Mutational analysis of a minibinder designed against a HipA N-terminal domain protein

The target was a HipA N-terminal domain-containing protein from Coriobacteriia.

Target sequence: MRQLDVYLGESLIGRIVENRKGGRFEYEQSIVGKLAGRPVLSMAFPAKVRPFGEAKTSAWFNGLLPEGNRRDEVCRSLGVLPYDWIGLLAEIGWECAGAVRVFEHAGG

Starting binder sequence: MSEERRDALRELARELVDDYEFEPYLRNLSEEERERIAMAFLELAMEAAGVSPENPEAIMQGLIEKLGADEMRDLFEAALAEVQ

Folding the sequences together gives this model.
């Protein structure tokens, strides 16, 4: 099962953990301890202990990724299925627009 | 509306309630009542965000782009009042 690290600027704020039901974003414990209830990733993602749902997670992170024909082209060149947003994010998340950066977790 | 789309909306509504941690408002209610409230909540959220149910894959994206957690709580409380 895959895991991605999520940065806001230079700060590690959380991770996406894939399970049988899909990928779910969860904040680092230190982020929740410091900012509980405050929006960190976005206004829809207040800092909390429990992982966010797959639909909400995938909707937000897909918004960082190419769509339509551009997505098909990028996925084809990388050998990633277009519906595999976790796999695509692992490949290109390091150069997402804005301050959010996503990296494949290497500490497997 | 197709059965597949209806099931997708139902699952989305359940995930929305769980994700925003509104389950405590639903304790002591039947599964049927919980589902009606979750669906009413999803409908109110889609209306507030201006999102069409025609494309279920885009619903969650539209909701989180337009509505924050406080707005979602207000809409959930409205759904509670509407069903009960």
């Amino acid at each position: 099962m895959r895991q991605l690290d999520v940065y806001l600027g230079e700060s590690l704020i959380g991770r996406i953990v894939e399970n049988r039901k899909g990928g779910r974003f969860e904040y680092e414990q230190s982020i929740v301890g410091k900012l509980a209830g405050r929006p960190v990733l976005s206004m829809a993602f207040p800092a909390k202990v429990r992982p966010f749902g797959e639909a909400k997670t995938s909707a937000w992170f897909n918004g960082l990724l190419p769509e339509g024909n551009r997505r098909d082209e990028v996925c084809r060149s990388l050998g990633v299925l277009p519906y595999d947003w976790i796999g695509l994010l692992a490949e290109i998340g390091w150069e997402c627009a804005g301050a959010v950066r996503v990296f494949e977790h290497a500490g497997g | 509306m197709s059965e597949e789309r209806r099931d997708a909306l139902r699952e989305l509504a359940r995930e929305l309630v769980d994700d925003y941690e509104f389950e405590p408002y639903l304790r002591n209610l039947s599964e049927e009542e919980r589902e009606r409230i979750a669906m009413a909540f999803l409908e109110l959220a889609m209306e507030a965000a201006g999102v069409s149910p025609e494309n279920p894959e885009a619903i969650m994206q539209g909701l989180i782009e337009k509505l924050g957690a406080d707005e979602m709580r207000d809409l959930f409380e409205a759904a509670l009042a509407e069903v009960q």

All structures and changes in binding described here were predicted by computation, and none was measured.

The first mutant combined D18E and L67F. Binder D18, in helix 1, made a salt bridge and a backbone hydrogen bond with target R50, while loop residue L67 grazed target A44. The pair was computed to be favorable, and the mutant replaced the starting design as the reference for further mutation. E18 kept only the backbone bond and F67 still just grazed A44, so the contacts did not explain the gain.

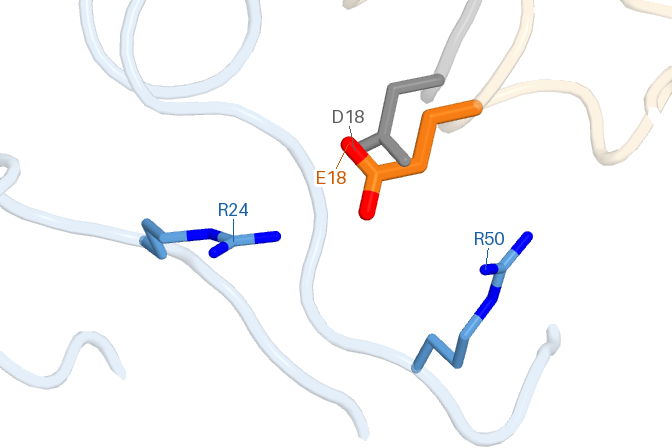
D18E beside target R24 and R50, with the old side chain gray, the new one orange and target residues blue. The close-ups each come from a single predicted structure, whose polar contacts are dashed; a bond that most other predictions lack is treated as absent in the text.

E15R and D19E came next, both in helix 1. Binder E15 lay against target G53 and A55 and hydrogen-bonded to the backbone of A55 and K56. Binder D19 made a salt bridge and a backbone hydrogen bond with target K48, bonded to the G53 backbone and rested against F52 and K56. Computed binding went down sharply, and the reference was kept. No reliable complex was predicted. Arginine probably could not replace a carboxylate as an acceptor for backbone amides, although the longer side chain at 19 may also have interfered.

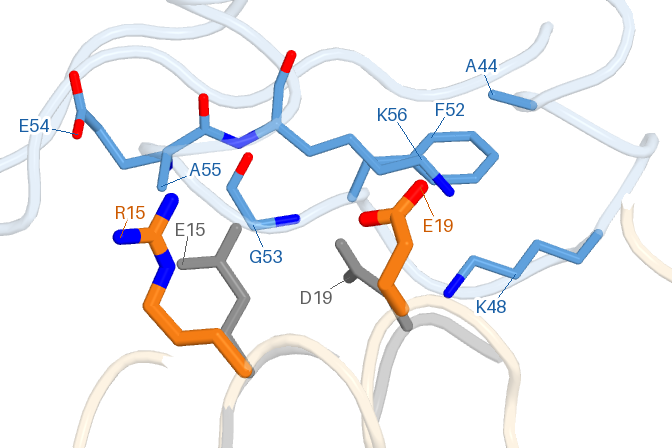
E15R and D19E overlaid on the reference pose, with target A44, K48 and F52 to K56.

Another mutant paired L12F, at a binder residue that brushed target A55, with D19L, at the aspartate bridged to target K48. It was a far poorer predicted binder and had no dependable placement. Leucine cannot form a salt bridge, which offered a likely reason, but the added bulk at 12 was not tested separately.

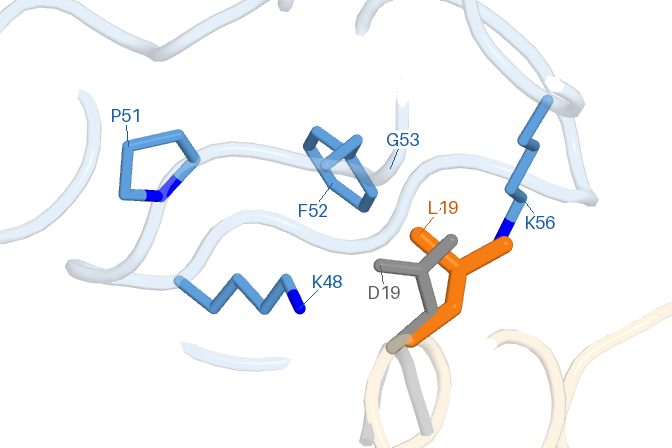
D19L overlaid on the reference pose, with target K48, P51, F52, G53 and K56.

N28G, E57S and Q61K were introduced together. Binder N28, in a loop, and E57, in helix 3, had no lasting target contact, and Q61 lightly touched target A59. The calculation favored this mutant, which became the reference. K61 formed a salt bridge with target E67, a plausible source of the gain, though the other two mutations may have contributed through loop geometry or overall charge.

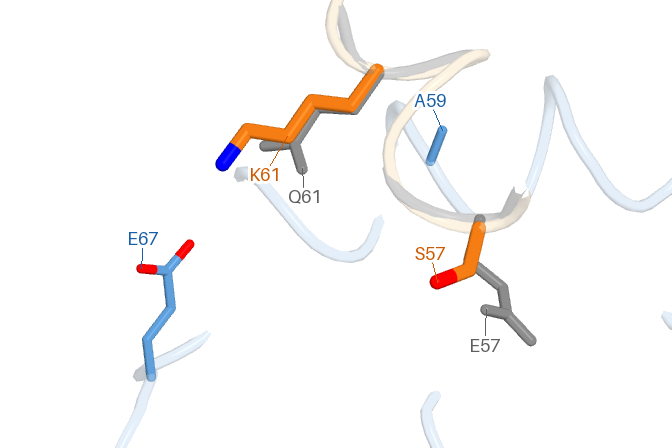
Q61K and E57S, with target A59 and E67.

The single mutation Y20I replaced a helix 1 tyrosine that leaned on target K56 and hydrogen-bonded to it. It was predicted to boost binding and was carried forward. I20 made no persistent contact, and binder D19 lost its contacts with target F52 and G53. However, binder A69 in helix 4 gained a backbone-to-backbone hydrogen bond with target M43 and settled against P46. Removing the ring may have let the binder shift into a better overall fit.

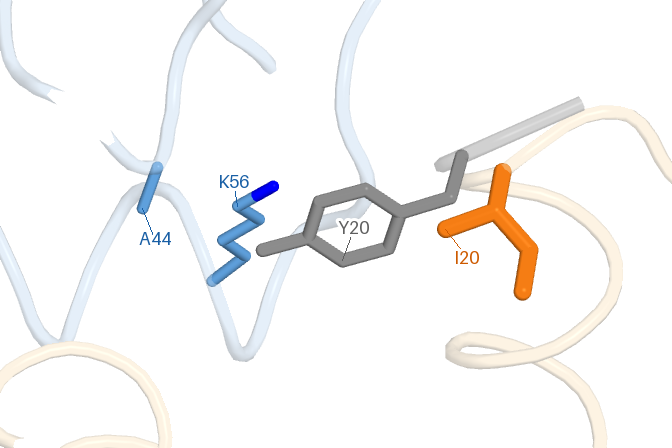
Y20I, with target A44 and K56.

E15R and D19E were then applied to this new reference, in which binder E15 bonded to the backbone of target E54, A55 and K56, and binder D19 bridged to both K48 and K56. The pair was again strongly disfavored by the calculation. The binder could not be placed with confidence, suggesting that the intervening mutations had not relaxed the demands on charge or length at these positions.

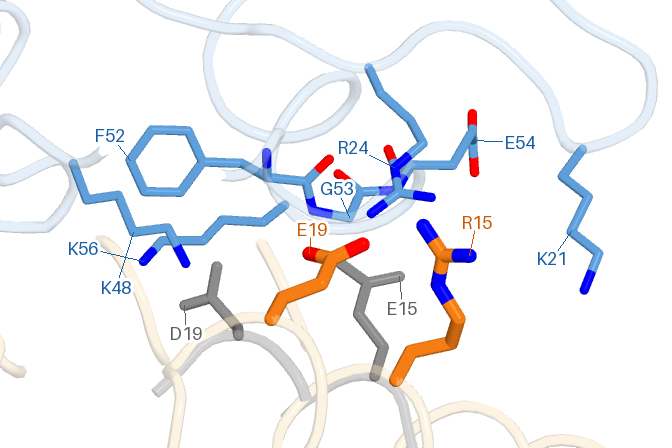
E15R and D19E overlaid on the reference pose, with target residues including K48, G53, E54 and K56.

L12M and M60I altered a marginal contact with target A55 and a helix 3 methionine that lay across target A55, K56 and A59. Computed binding fell steeply, and both were discarded. No trustworthy pose emerged. A shorter, β-branched isoleucine might not follow the target helix as flexible methionine did, although L12M could have shared responsibility.

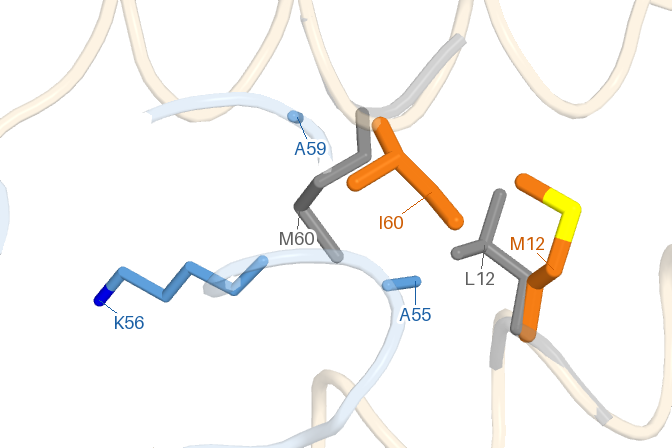
M60I and L12M overlaid on the reference pose, with target A55, K56 and A59.

The next mutant carried E15H and I64V. Binder E15 held the backbone of target E54 to K56, and binder I64, in helix 3, nestled among target A44, K56, A59 and W60. The combination was computed to be highly unfavorable and was dropped. With the complex unresolved, the cause could only be inferred: histidine lacked the negative charge suited to the start of the target helix, and valine would have filled less of the hydrophobic site.

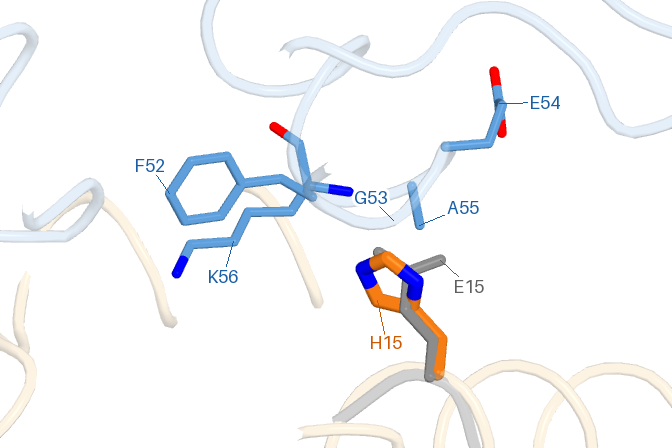
E15H overlaid on the reference pose, with target F52 to K56.

E18V, I64Y and F67I changed the binder residues that respectively bonded to target R50 through the backbone, occupied the site beside target W60 and skimmed target A44. Together they were predicted to diminish binding greatly, so the reference stood. The prediction gave no clear binding mode. Tyrosine may have been too large and polar for position 64, but the three effects could not be separated.

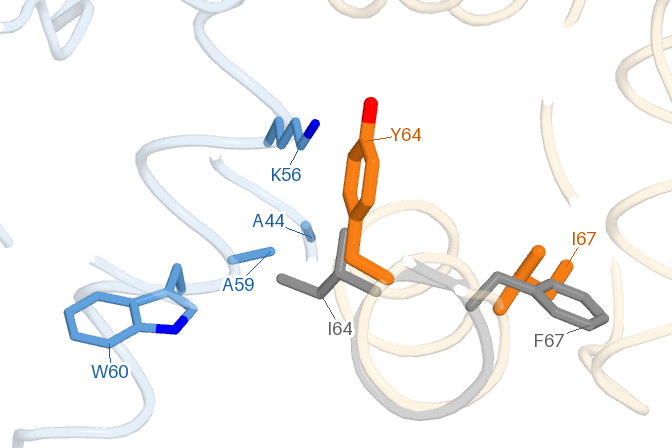
I64Y and F67I overlaid on the reference pose, with target A44, K56, A59 and W60.

E21R reversed the charge of a binder loop residue that made only glancing contact with target K48 and R50. This mutation alone gave a much poorer predicted binder and was not kept. No reliable pose remained, probably because arginine brought positive charge next to two basic target residues. Even a lightly contacting position could thus be sensitive to substitution.

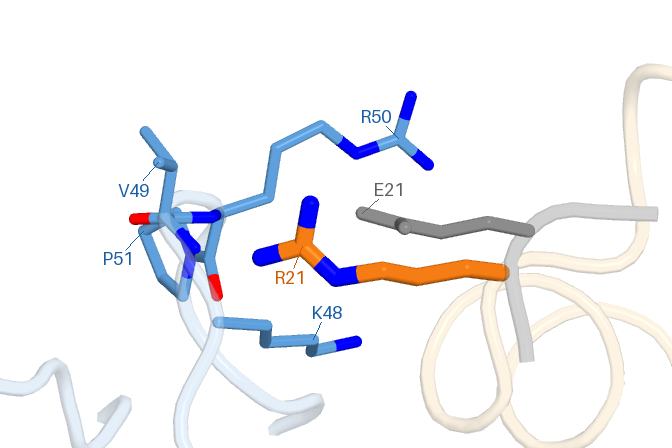
E21R overlaid on the reference pose, with target K48, V49, R50 and P51.

R5Q and E82R lay in binder helices 1 and 4, where neither original residue steadily touched the target. Computed binding went up, and the mutant became the reference. Q5 and R82 made no steady contact either, so the interface offered no explanation, and any benefit was presumably indirect.

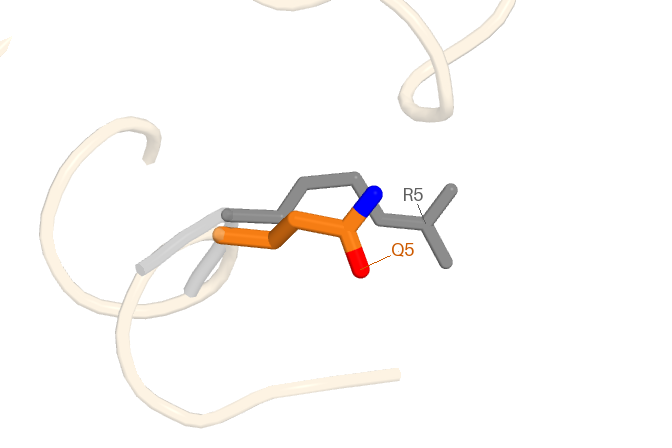
R5Q, with no target residue near enough to be drawn.

D19N and M60Y replaced the binder aspartate bridging target K48 and K56 and the methionine covering target A55, K56 and A59. The calculation heavily disfavored the mutant, and it was set aside. Its interface was too uncertain to describe. Asparagine preserved the size of aspartate but not its charge, while tyrosine added a rigid ring, and either could have caused the loss.

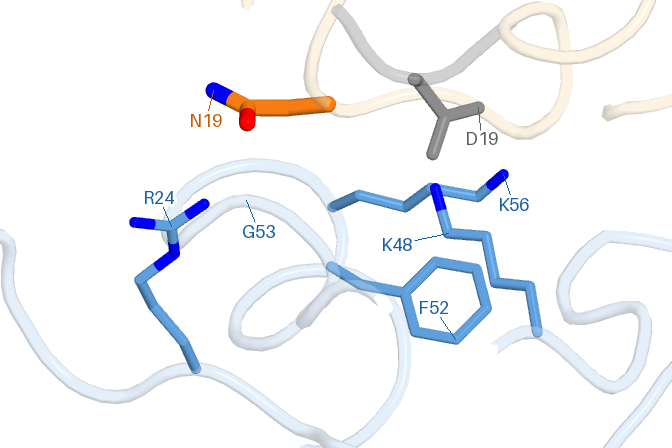
D19N, with target R24, K48, F52, G53 and K56.

E18D restored the starting residue at a binder position that now only brushed target K48 and R50, and M60I accompanied it at the contact with target A55, K56 and A59. Computed binding dropped far below that of the reference, with no convincing pose. Suspicion fell mainly on M60I, because the starting design had accommodated D18, but M60I was never tested alone.

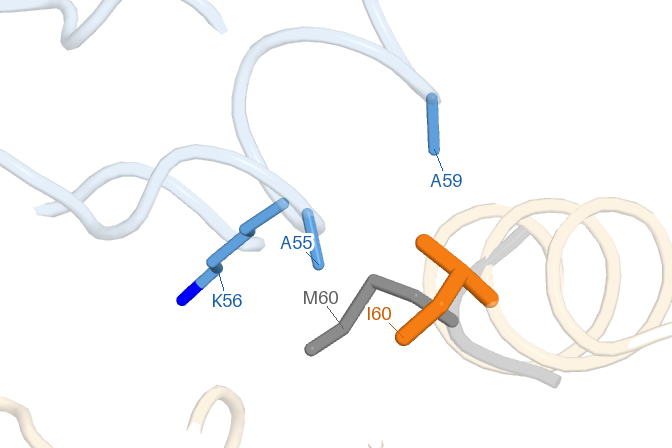
M60I, with target A55, K56 and A59.

E23D and F67T affected two binder loop residues, the first salt-bridged to target R50 and the second just reaching target A44. The pair was computed to be very unfavorable and was rejected. No bound arrangement was predicted with assurance. The shorter aspartate may have fallen short of R50, or threonine may have deprived the binder of hydrophobic support in its own fold.

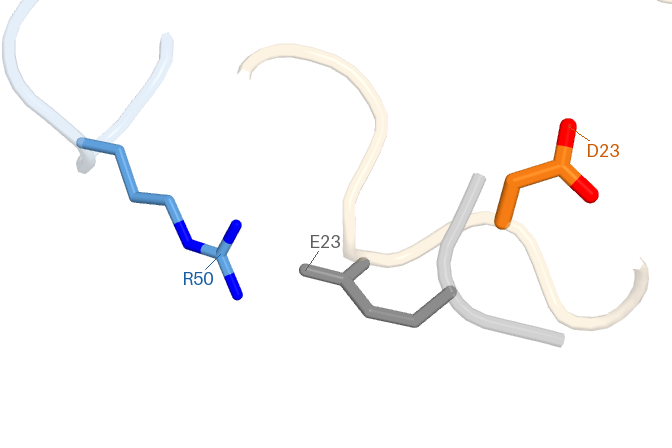
E23D overlaid on the reference pose, with target R50.

E15M and A69Y followed. Binder E15 still bonded to the backbone of target E54 to K56, and binder A69 sat against target P46 while bonding to the M43 backbone. The mutations were predicted to diminish binding severely, and neither was retained. The binder's position was left undefined. Methionine lacked the carboxylate for those hydrogen bonds, and tyrosine could have forced the two backbones apart.

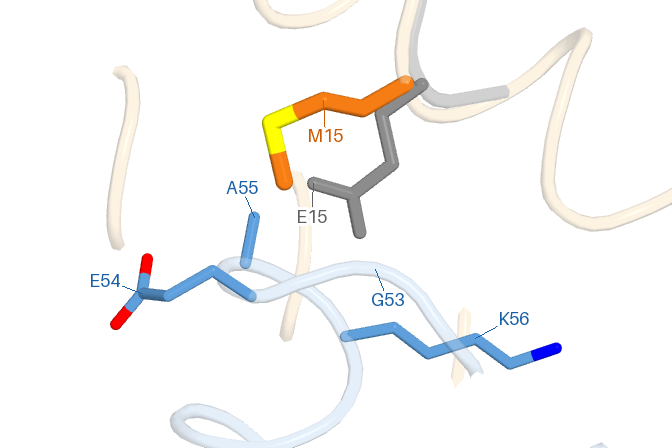
E15M overlaid on the reference pose, with target G53, E54, A55 and K56.

E21R was also combined with I64W. Binder E21 by then lay against target K48 and R50 and formed a salt bridge with K48, while binder I64 remained among target A44, K56, A59 and W60. The mutant was a far poorer predicted binder than the reference and lacked a credible pose. Since E21R had been damaging alone, crowding by tryptophan was plausible but unproven.

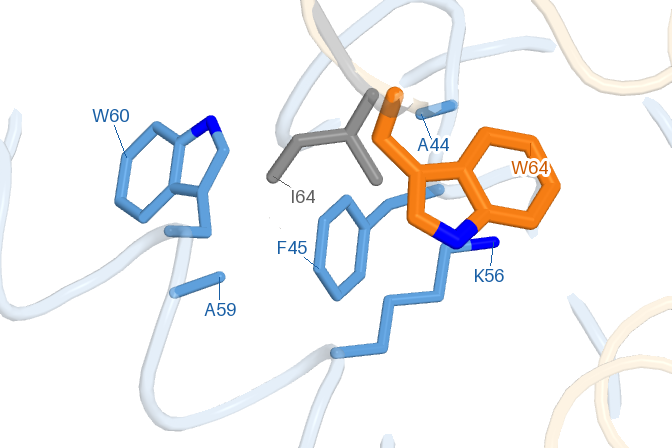
I64W overlaid on the reference pose, with target A44, F45, K56, A59 and W60.

D19V and E21Q neutralized two binder residues that both formed salt bridges with target K48, D19 also pairing with K56. Computed binding went down by a large margin, leaving the reference unchanged. No well-defined complex was obtained, most likely because these target lysines had lost their acidic partners.

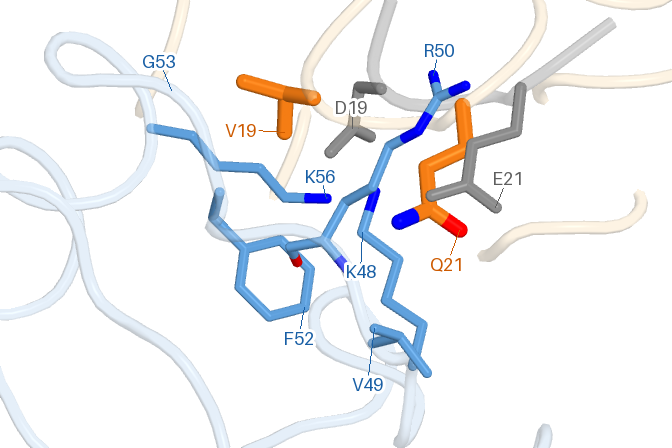
D19V and E21Q overlaid on the reference pose, with target residues including K48, R50 and K56.

The best design overall was the reference established by R5Q and E82R, which also carried D18E, Y20I, N28G, E57S, Q61K and L67F. It was a far better predicted binder than the starting design, and its interface was modelled with confidence.

Final binder sequence: MSEEQRDALRELARELVEDIEFEPYLRGLSEEERERIAMAFLELAMEAAGVSPENPSAIMKGLIEKFGADEMRDLFEAALARVQ

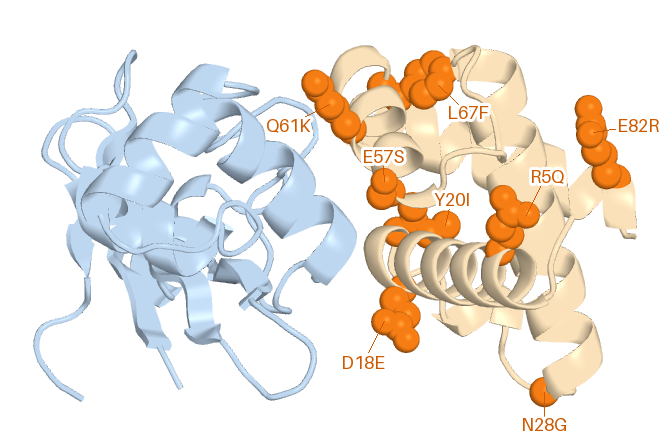
The final complex, with the target pale blue, the binder pale orange and side chains that differ from the start as orange spheres.

Taken together, the predictions favored a binder with an acidic patch and a closely fitted hydrophobic one. The first comprised glutamate at 15 for the backbone of target E54 to K56, aspartate at 19 for target K48 and K56, and glutamates at 21 and 23 for target K48 and R50. The second comprised flexible methionine at 60 and medium-sized isoleucine at 64 against the target helix bearing A59 and W60, with a small alanine at 69 beside target M43 and P46. Isoleucine was preferred to tyrosine at 20. Lysine at 61 belonged to a favored mutant, although its salt bridge was not among the final contacts. The predictions argued against arginine at 21 and, less directly because those mutations came in combinations, against neutralizing, reversing or resizing the four acids or reshaping the side chains at 60, 64 and 69. Every computed gain came from mutations that left these seven residues in place.